# Replacing residues in an antibody Fv against TrkA

The target was the RCK N-terminal domain of the Trk system potassium uptake protein TrkA from Azorhizobium caulinodans.

Target sequence (residues unprefixed): AKRIIIGGGGNIGLYVAQELEKRNAAARIKVVESNRERAQAIAEGLSRSVVLHGDSLAREILDEAGVADSDTMIALTNDDRVNILSCLLAKQLGAQRILALVNEQGYAGFAHGLGIDAYV

Starting Fv (heavy chain H: and light chain L:, each numbered sequentially): VH: EVQLVQSGAEVKKPGSSVKVSCKASGGSFSSYGISWVRQAPGQGLEWMGGIIPFFDKINYAQKFQGRVTITADESTSTAYMELSSLRSEDTAVYYCARLNLPTLALDIWGQGTLVTVSS VL: NFMLTQPHSVSESPGKTVTISCTRSSGNIGSLYFYWYQQRPGSAPTTVIYRNDQRPSGVPDRFSGSIDSSSNSASLTISGLKTEDEADYYCQSFDLADFIAVFGGGTKLTVL

Structure prediction before any mutation:
Amino acid sequence: AKRIIIGGGGNIGLYVAQELEKRNAAARIKVVESNRERAQAIAEGLSRSVVLHGDSLAREILDEAGVADSDTMIALTNDDRVNILSCLLAKQLGAQRILALVNEQGYAGFAHGLGIDAYV
Amino acid sequence: EVQLVQSGAEVKKPGSSVKVSCKASGGSFSSYGISWVRQAPGQGLEWMGGIIPFFDKINYAQKFQGRVTITADESTSTAYMELSSLRSEDTAVYYCARLNLPTLALDIWGQGTLVTVSS
Amino acid sequence: NFMLTQPHSVSESPGKTVTISCTRSSGNIGSLYFYWYQQRPGSAPTTVIYRNDQRPSGVPDRFSGSIDSSSNSASLTISGLKTEDEADYYCQSFDLADFIAVFGGGTKLTVL
Repeated sequence: AKRIIIGGGGNIGLYVAQELEKRNAAARIKVVESNRERAQAIAEGLSRSVVLHGDSLAREILDEAGVADSDTMIALTNDDRVNILSCLLAKQLGAQRILALVNEQGYAGFAHGLGIDAYV
Repeated sequence: EVQLVQSGAEVKKPGSSVKVSCKASGGSFSSYGISWVRQAPGQGLEWMGGIIPFFDKINYAQKFQGRVTITADESTSTAYMELSSLRSEDTAVYYCARLNLPTLALDIWGQGTLVTVSS
Repeated sequence: NFMLTQPHSVSESPGKTVTISCTRSSGNIGSLYFYWYQQRPGSAPTTVIYRNDQRPSGVPDRFSGSIDSSSNSASLTISGLKTEDEADYYCQSFDLADFIAVFGGGTKLTVL
């Protein structure tokens, strides 16, 4: 079974979590969302995924999410620097694969140089 | 090739401050961080703090909290370390070192700056 | 907060193998990566091992690093000792989440 951690529960994060639920019944999905109100709302919109209210840059939240045992960490917040940094933290903690959404095209090259699969 | 060149040796009185510069050639601060490490005569290496400008990430070792300030100027590719309220035990060689972000190693070191604190 | 403890000194003959230990006082050794630096007198340190067991380009393959969970320690092993290996060696841990580095006290290696 794939263990997938999603950083950010905005529109893109929620969509990706919902698609993973539909397409892979064995996937174990956790979504980390820093806004309390948004975390509650997206928990109601997901059938199997666990939503953690917390900062994706905080060690205790990444530990609770189980990043060390994860197959994939996907950073999907609206902040490119948060996405890149959370991927670096996940890599140090042992995540097997790290992917980031980046909005600034210049940051994609920087992220690739760090070993992050960066998508615009 | 990236090199780190530090400012020259300084002699300071107790109670004063020192500011050491570390200029990087051949690179951009956005691709790495800078750590500051000191070594008193005959003693080991001691991490003081560091900065990663791209992430606005700065931290200091607890021992130096409140006395050390680390800054960076990306336009000149120069980092600075300022240590205040100097005492004789602050006499040491102060190194800057590049924090390579892919490996997290301190992989390039400056030549060191001797700071002597004496009355 | 934790400390990294190294033996103060070690010595061995040319051609032999030496191992320098670095013991973490609290917490699990495997929760952080470890780094090793070589420093000759009057010179700045240079990296010989990063991320527990990786060698930078230009470092001879007789230098190796390892982690041992049972003793909660990291180790630097130098085989085929040469007189040029005589130096001080420091282990260091780095925590990106908290942005904190810790150095061991250093080990003086003498090659007799």

All structures and changes in binding described here were computational predictions, not laboratory measurements.

## 1. H:Y32->F

The replacement H:Y32->F in CDR-H1 was predicted to be harmless but brought no gain, so the starting design remained the reference, the best design so far against which a variant is compared. Neither the tyrosine nor the phenylalanine kept up a contact with the target. The two differ only by a hydroxyl group, which apparently had no partner across the interface to lose.

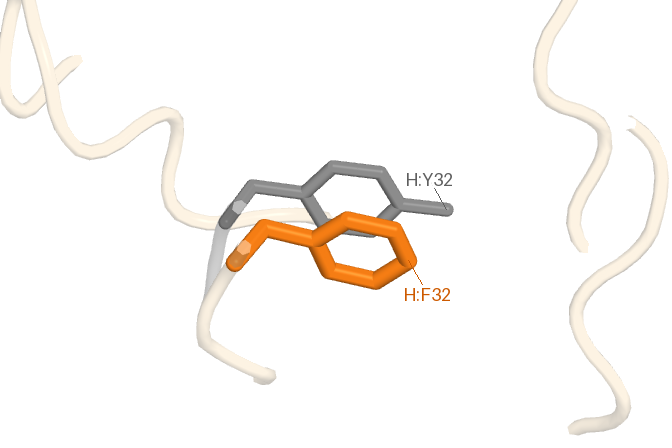
H:Y32->F, with no target residue near enough to draw; close-ups show the old side chain in gray, the new one in orange and any target residues in blue. These views use one predicted model apiece and draw its polar contacts as dashes; the text goes by what most predictions agree on, which may be fewer bonds.

## 2. H:S31->R

One position earlier in the same loop, H:S31->R gave a better predicted binder and became the reference. The short serine had only grazed target F110, whereas the arginine lay against it. Arginine has a long aliphatic stem and a flat, positively charged tip, both of which can sit well on an aromatic ring, so fuller contact with F110 was a plausible source of the gain.

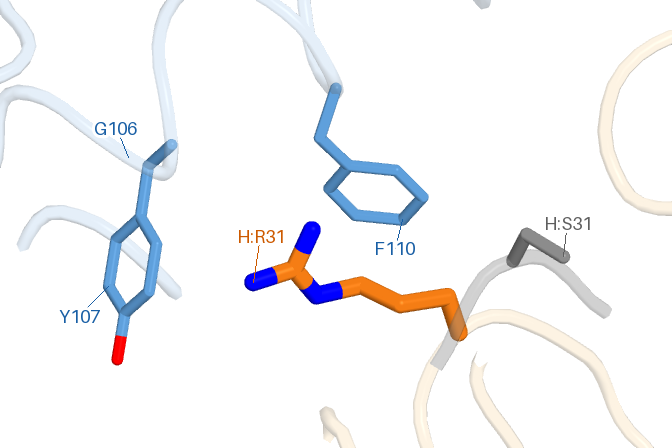
H:S31->R beside target G106, Y107 and F110.

## 3. L:A97->F

In CDR-L3, L:A97->F was predicted to boost binding and was carried forward. The alanine had rested against target R59 alone. The phenylalanine kept that contact and also reached loop residues L57 and A58 and helical residues L62, L89, Q92 and L93.

This leucine-rich patch suits a nonpolar side chain, and covering it probably drove the improvement. Nearby polar contacts shifted too: L:D95 gained a hydrogen bond to Q92, while L:F94 lost its backbone hydrogen bond to Q92 and L:D98 lost its salt bridge with R59. The added packing seemed to outweigh those losses.

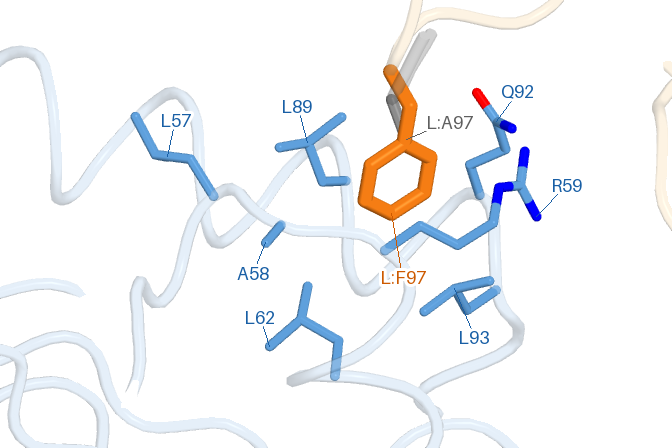
L:A97->F among target L57, A58, R59, L62, L89, Q92 and L93.

## 4. H:P102->S and L:F97->H

Combining H:P102->S in CDR-H3 with L:F97->H produced a variant that ranked worse, and neither replacement was kept. The serine still touched target L114, as the proline had. The histidine formed hydrogen bonds to the backbone of L57 and R59, but no longer reached Q92 or L93, and the hydrogen bond from L:D95 to Q92 disappeared.

Burying a polar ring among leucines means stripping water from it, a cost that new hydrogen bonds may not repay. Removing proline can also loosen a loop. Either effect could have contributed, and this variant did not separate them.

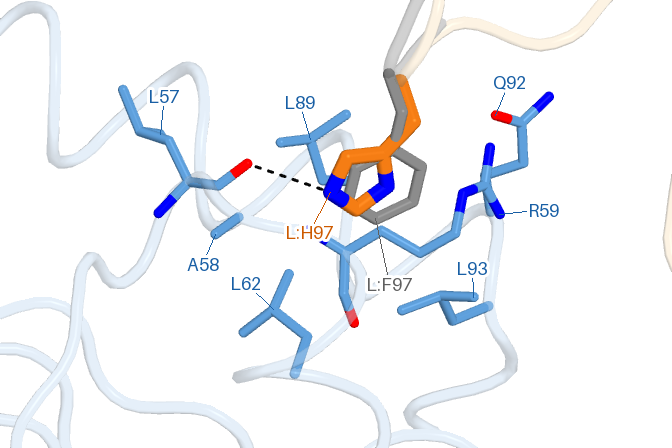
L:F97->H with target L57, A58, R59, L62, L89, Q92 and L93.

## 5. H:R31->Y and L:Y33->L

Together, H:R31->Y and the CDR-L1 replacement L:Y33->L gave a slight predicted gain, and both entered the reference. Their partners stayed the same: H:Y31 took over the contact with target F110, and L:L33 lay against Q92 as the tyrosine had. An aromatic ring is a reasonable neighbour for F110, but the contacts did not explain the small improvement or show which replacement supplied it.

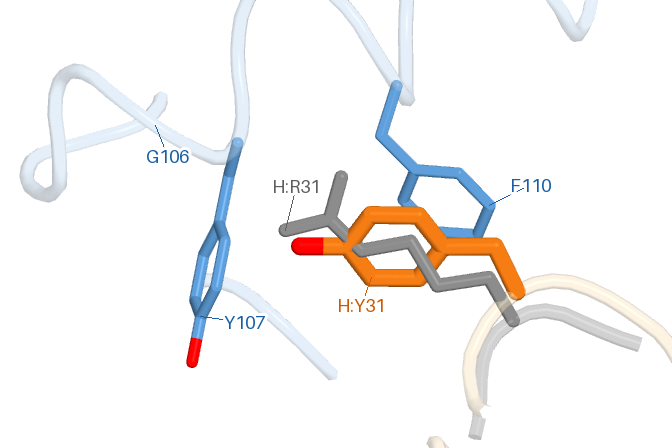
H:R31->Y next to target G106, Y107 and F110.

## 6. H:Y31->K

The H:Y31->K variant ranked about level with the reference, which kept its tyrosine. Lysine also lay against target F110, presumably using its methylene chain in place of the ring. Among the shifts elsewhere, H:L101 moved from F110 to L114 and H:K57 met L85. Restoring a positive charge at H:31 offered no evident advantage, suggesting that the earlier arginine had helped through contact more than charge.

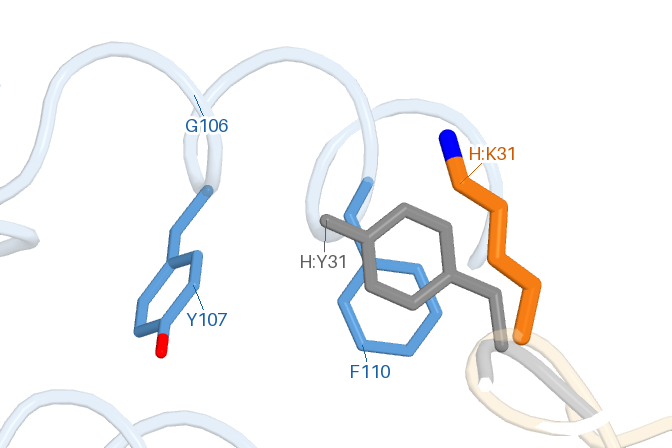
H:Y31->K near target G106, Y107 and F110.

## 7. H:Y31->N

H:Y31->N was likewise predicted to be harmless, and the reference was unchanged. Even this smaller, neutral side chain maintained the contact with target F110, while H:L101 again traded F110 for L114. Tyrosine, lysine and asparagine differ widely in chemistry, so their similar results suggested that the position mainly needed enough reach to meet F110, which the original serine had scarcely managed.

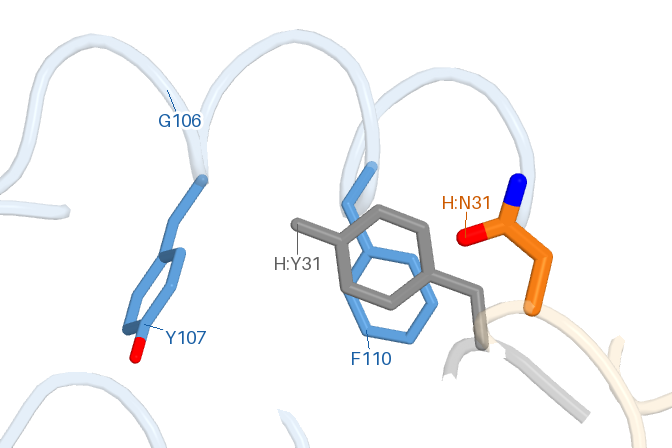
H:Y31->N alongside target G106, Y107 and F110.

## 8. L:S31->E and L:L96->F

The pair L:S31->E and L:L96->F was predicted to diminish binding and was dropped. Glutamate preserved the serine's backbone hydrogen bond to target R59 but formed no salt bridge with it. Phenylalanine touched L85, L88 and L89, just as the leucine had, yet lost the backbone hydrogen bond to Q92.

L:D95 and L:F97 also lost their contacts with Q92. One reading is that the bulkier ring nudged CDR-L3 out of position along the helix, although a cost from the glutamate could not be excluded.

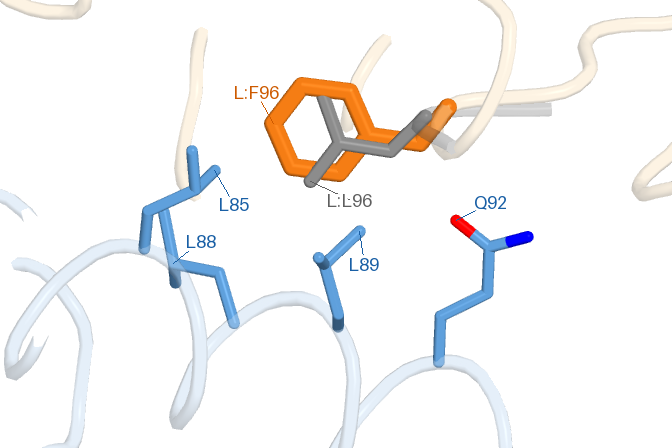
L:L96->F with target L85, L88, L89 and Q92.

## 9. L:D95->A

On its own, L:D95->A was a predicted loss, so the aspartate stayed. Its carboxylate had formed a salt bridge with target R59, and the residue had also hydrogen-bonded to Q92. Alanine made no lasting contact at all.

The effect spread to neighbouring L:L96, which lost its hold on L85 and L88 and its backbone hydrogen bond to Q92. The aspartate therefore appeared both to supply polar interactions and to keep the adjacent hydrophobic residue seated.

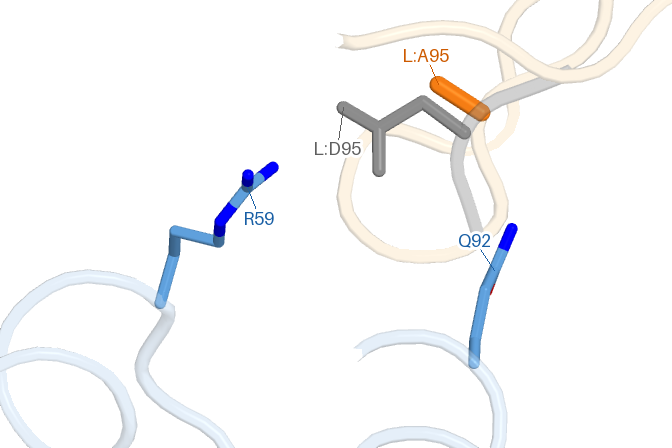
L:D95->A beside target R59 and Q92.

## 10. L:F94->L

L:F94->L made a poorer predicted binder and was not retained. Both side chains only brushed target Q92, so direct contacts did not account for the result. Elsewhere, L85 lost its contact with L:L96 and gained one with H:K57. The phenylalanine may have supported the shape of CDR-L3 from within the antibody, which is one way a residue can matter while hardly meeting the target.

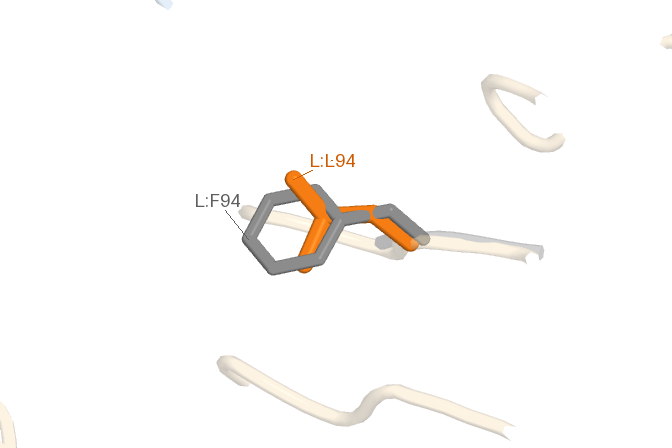
L:F94->L, with no target residue close enough to be shown.

## 11. L:L33->Q

Predicted binding was essentially unchanged by L:L33->Q, and the reference kept the leucine. Where leucine had leaned against target Q92, glutamine made a hydrogen bond to that residue's backbone, and no other contacts changed. A hydrogen bond to the target often just replaces one to water, which may be why exchanging packing for a polar interaction came out even.

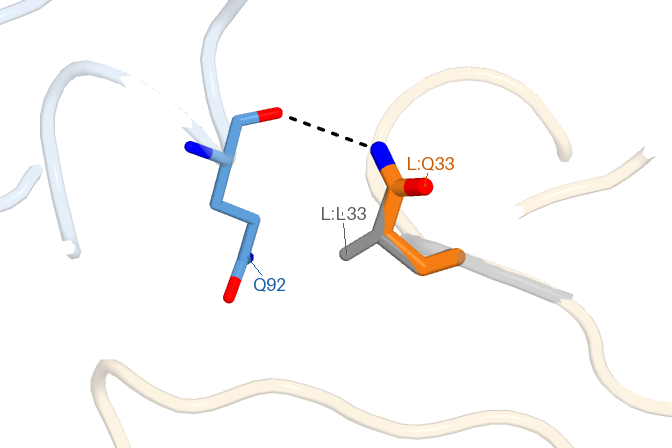
L:L33->Q next to target Q92.

## 12. L:S31->N and L:F94->Y

The variant carrying L:S31->N and L:F94->Y ranked far worse and was discarded. The serine's backbone hydrogen bond to target R59 gave way to a bond from asparagine to the backbone of L93, and the tyrosine lacked even the phenylalanine's glancing contact with Q92.

The modelled pose shifted as well. L:D95 lost both its salt bridge with R59 and its hydrogen bond to Q92, H:L101 left F110, and H:Y31 picked up G109, G113 and L114. Losing the aspartate's interactions probably contributed, given variant 9. L:F94 had already proved sensitive to replacement, but the large drop could not be assigned to either change alone.

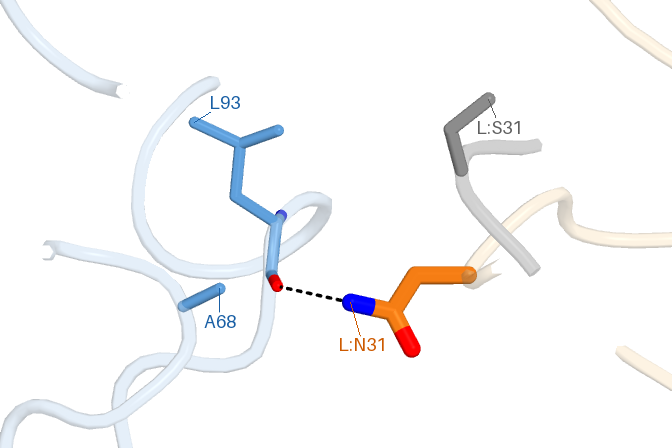
L:S31->N with target A68 and L93, the old binder superimposed on the new pose.

## 13. L:L33->Y and L:F97->L

Restoring the original tyrosine through L:L33->Y while also making L:F97->L was predicted to be harmful, and the reference stood. The tyrosine met target Q92 as the leucine had. At L:97, leucine kept R59 and L89 but gave up L57, A58, L62, Q92 and L93.

In addition, L:D95 lost its hydrogen bond to Q92, and the positive charge of L:R51 came close to that of K91. Thinner coverage of the hydrophobic patch was a plausible cause, though the variant also undid part of the slightly helpful pair from variant 5.

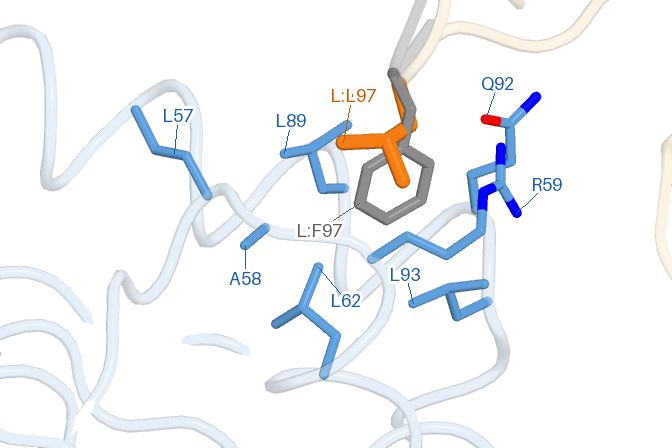
L:F97->L among target L57, A58, R59, L62, L89, Q92 and L93.

## 14. L:F97->V

L:F97->V ranked about the same as the reference, so phenylalanine remained. Valine lost target L57, A58 and Q92 but still touched R59, L62, L89 and L93. Around Q92, contacts from L:L33 and L:D95 were exchanged for ones from H:L104 and the backbone of L:F94.

A large aromatic ring was evidently not essential. Valine and phenylalanine both engaged L62, L89 and L93 together, which alanine, histidine and leucine had not. Fit to these leucines may thus have mattered more than size, with the caution that histidine and leucine were only tried alongside other replacements.

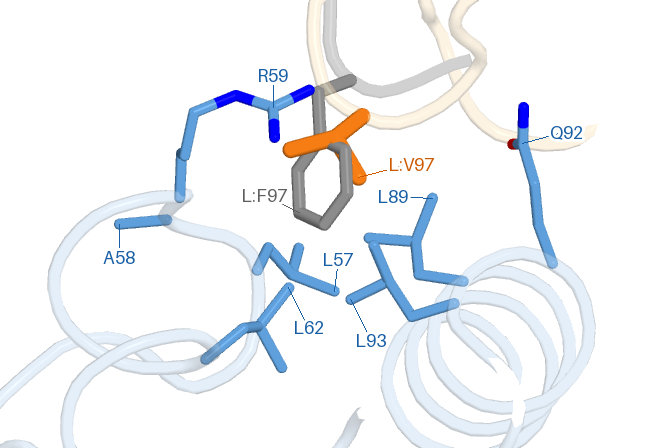
L:F97->V with target L57, A58, R59, L62, L89, Q92 and L93.

## The final design and what the target favors

The best design overall was variant 5, which differed from the start by H:S31->Y, L:Y33->L and L:A97->F. It ranked far better than the starting Fv, and its interface was predicted with confidence.

Final Fv: VH: EVQLVQSGAEVKKPGSSVKVSCKASGGSFSYYGISWVRQAPGQGLEWMGGIIPFFDKINYAQKFQGRVTITADESTSTAYMELSSLRSEDTAVYYCARLNLPTLALDIWGQGTLVTVSS VL: NFMLTQPHSVSESPGKTVTISCTRSSGNIGSLLFYWYQQRPGSAPTTVIYRNDQRPSGVPDRFSGSIDSSSNSASLTISGLKTEDEADYYCQSFDLFDFIAVFGGGTKLTVL

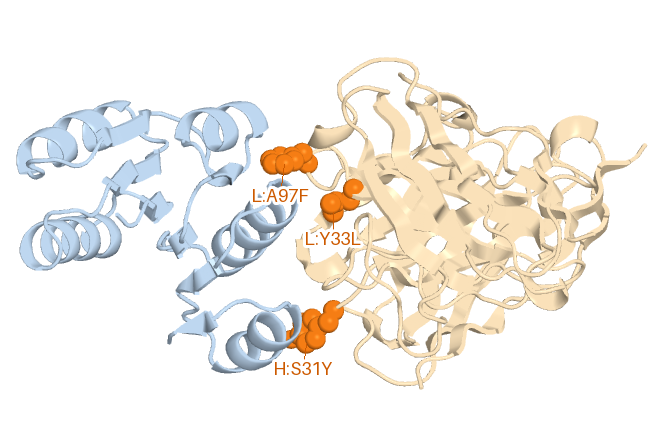
The whole final complex, with the target in pale blue, the binder in pale orange and the side chains that differ from the start as orange spheres.

The predictions favored hydrophobic coverage of the target's helices, held in place by polar contacts. In CDR-L3, that meant phenylalanine or valine at L:97 against L62, L89 and L93, leucine at L:96 against L85, L88 and L89, and aspartate at L:95 to engage R59 and Q92. Phenylalanine was preferred at L:94, perhaps as support for the loop. In CDR-L1, L:33 accepted either leucine or glutamine beside Q92.

On the heavy chain, the predictions favored a side chain at H:31 that reached F110, with tyrosine, lysine and asparagine serving about equally. H:F54 and H:F55 together covered R81, I84, L85, L88, Y107 and F110, H:D56 formed a salt bridge with R81, and H:L101 and H:P102 met F110 and L114, respectively. None of these CDR-H2 and CDR-H3 residues was replaced on its own, so their preferences remained open.

The changes to avoid, according to the predictions, were removing the carboxylate at L:95 and replacing the phenylalanine at L:94. Paired replacements also argued, less firmly, against extra bulk at L:96 and against side chains at L:97 that left part of the leucine patch uncovered, even when they added hydrogen bonds.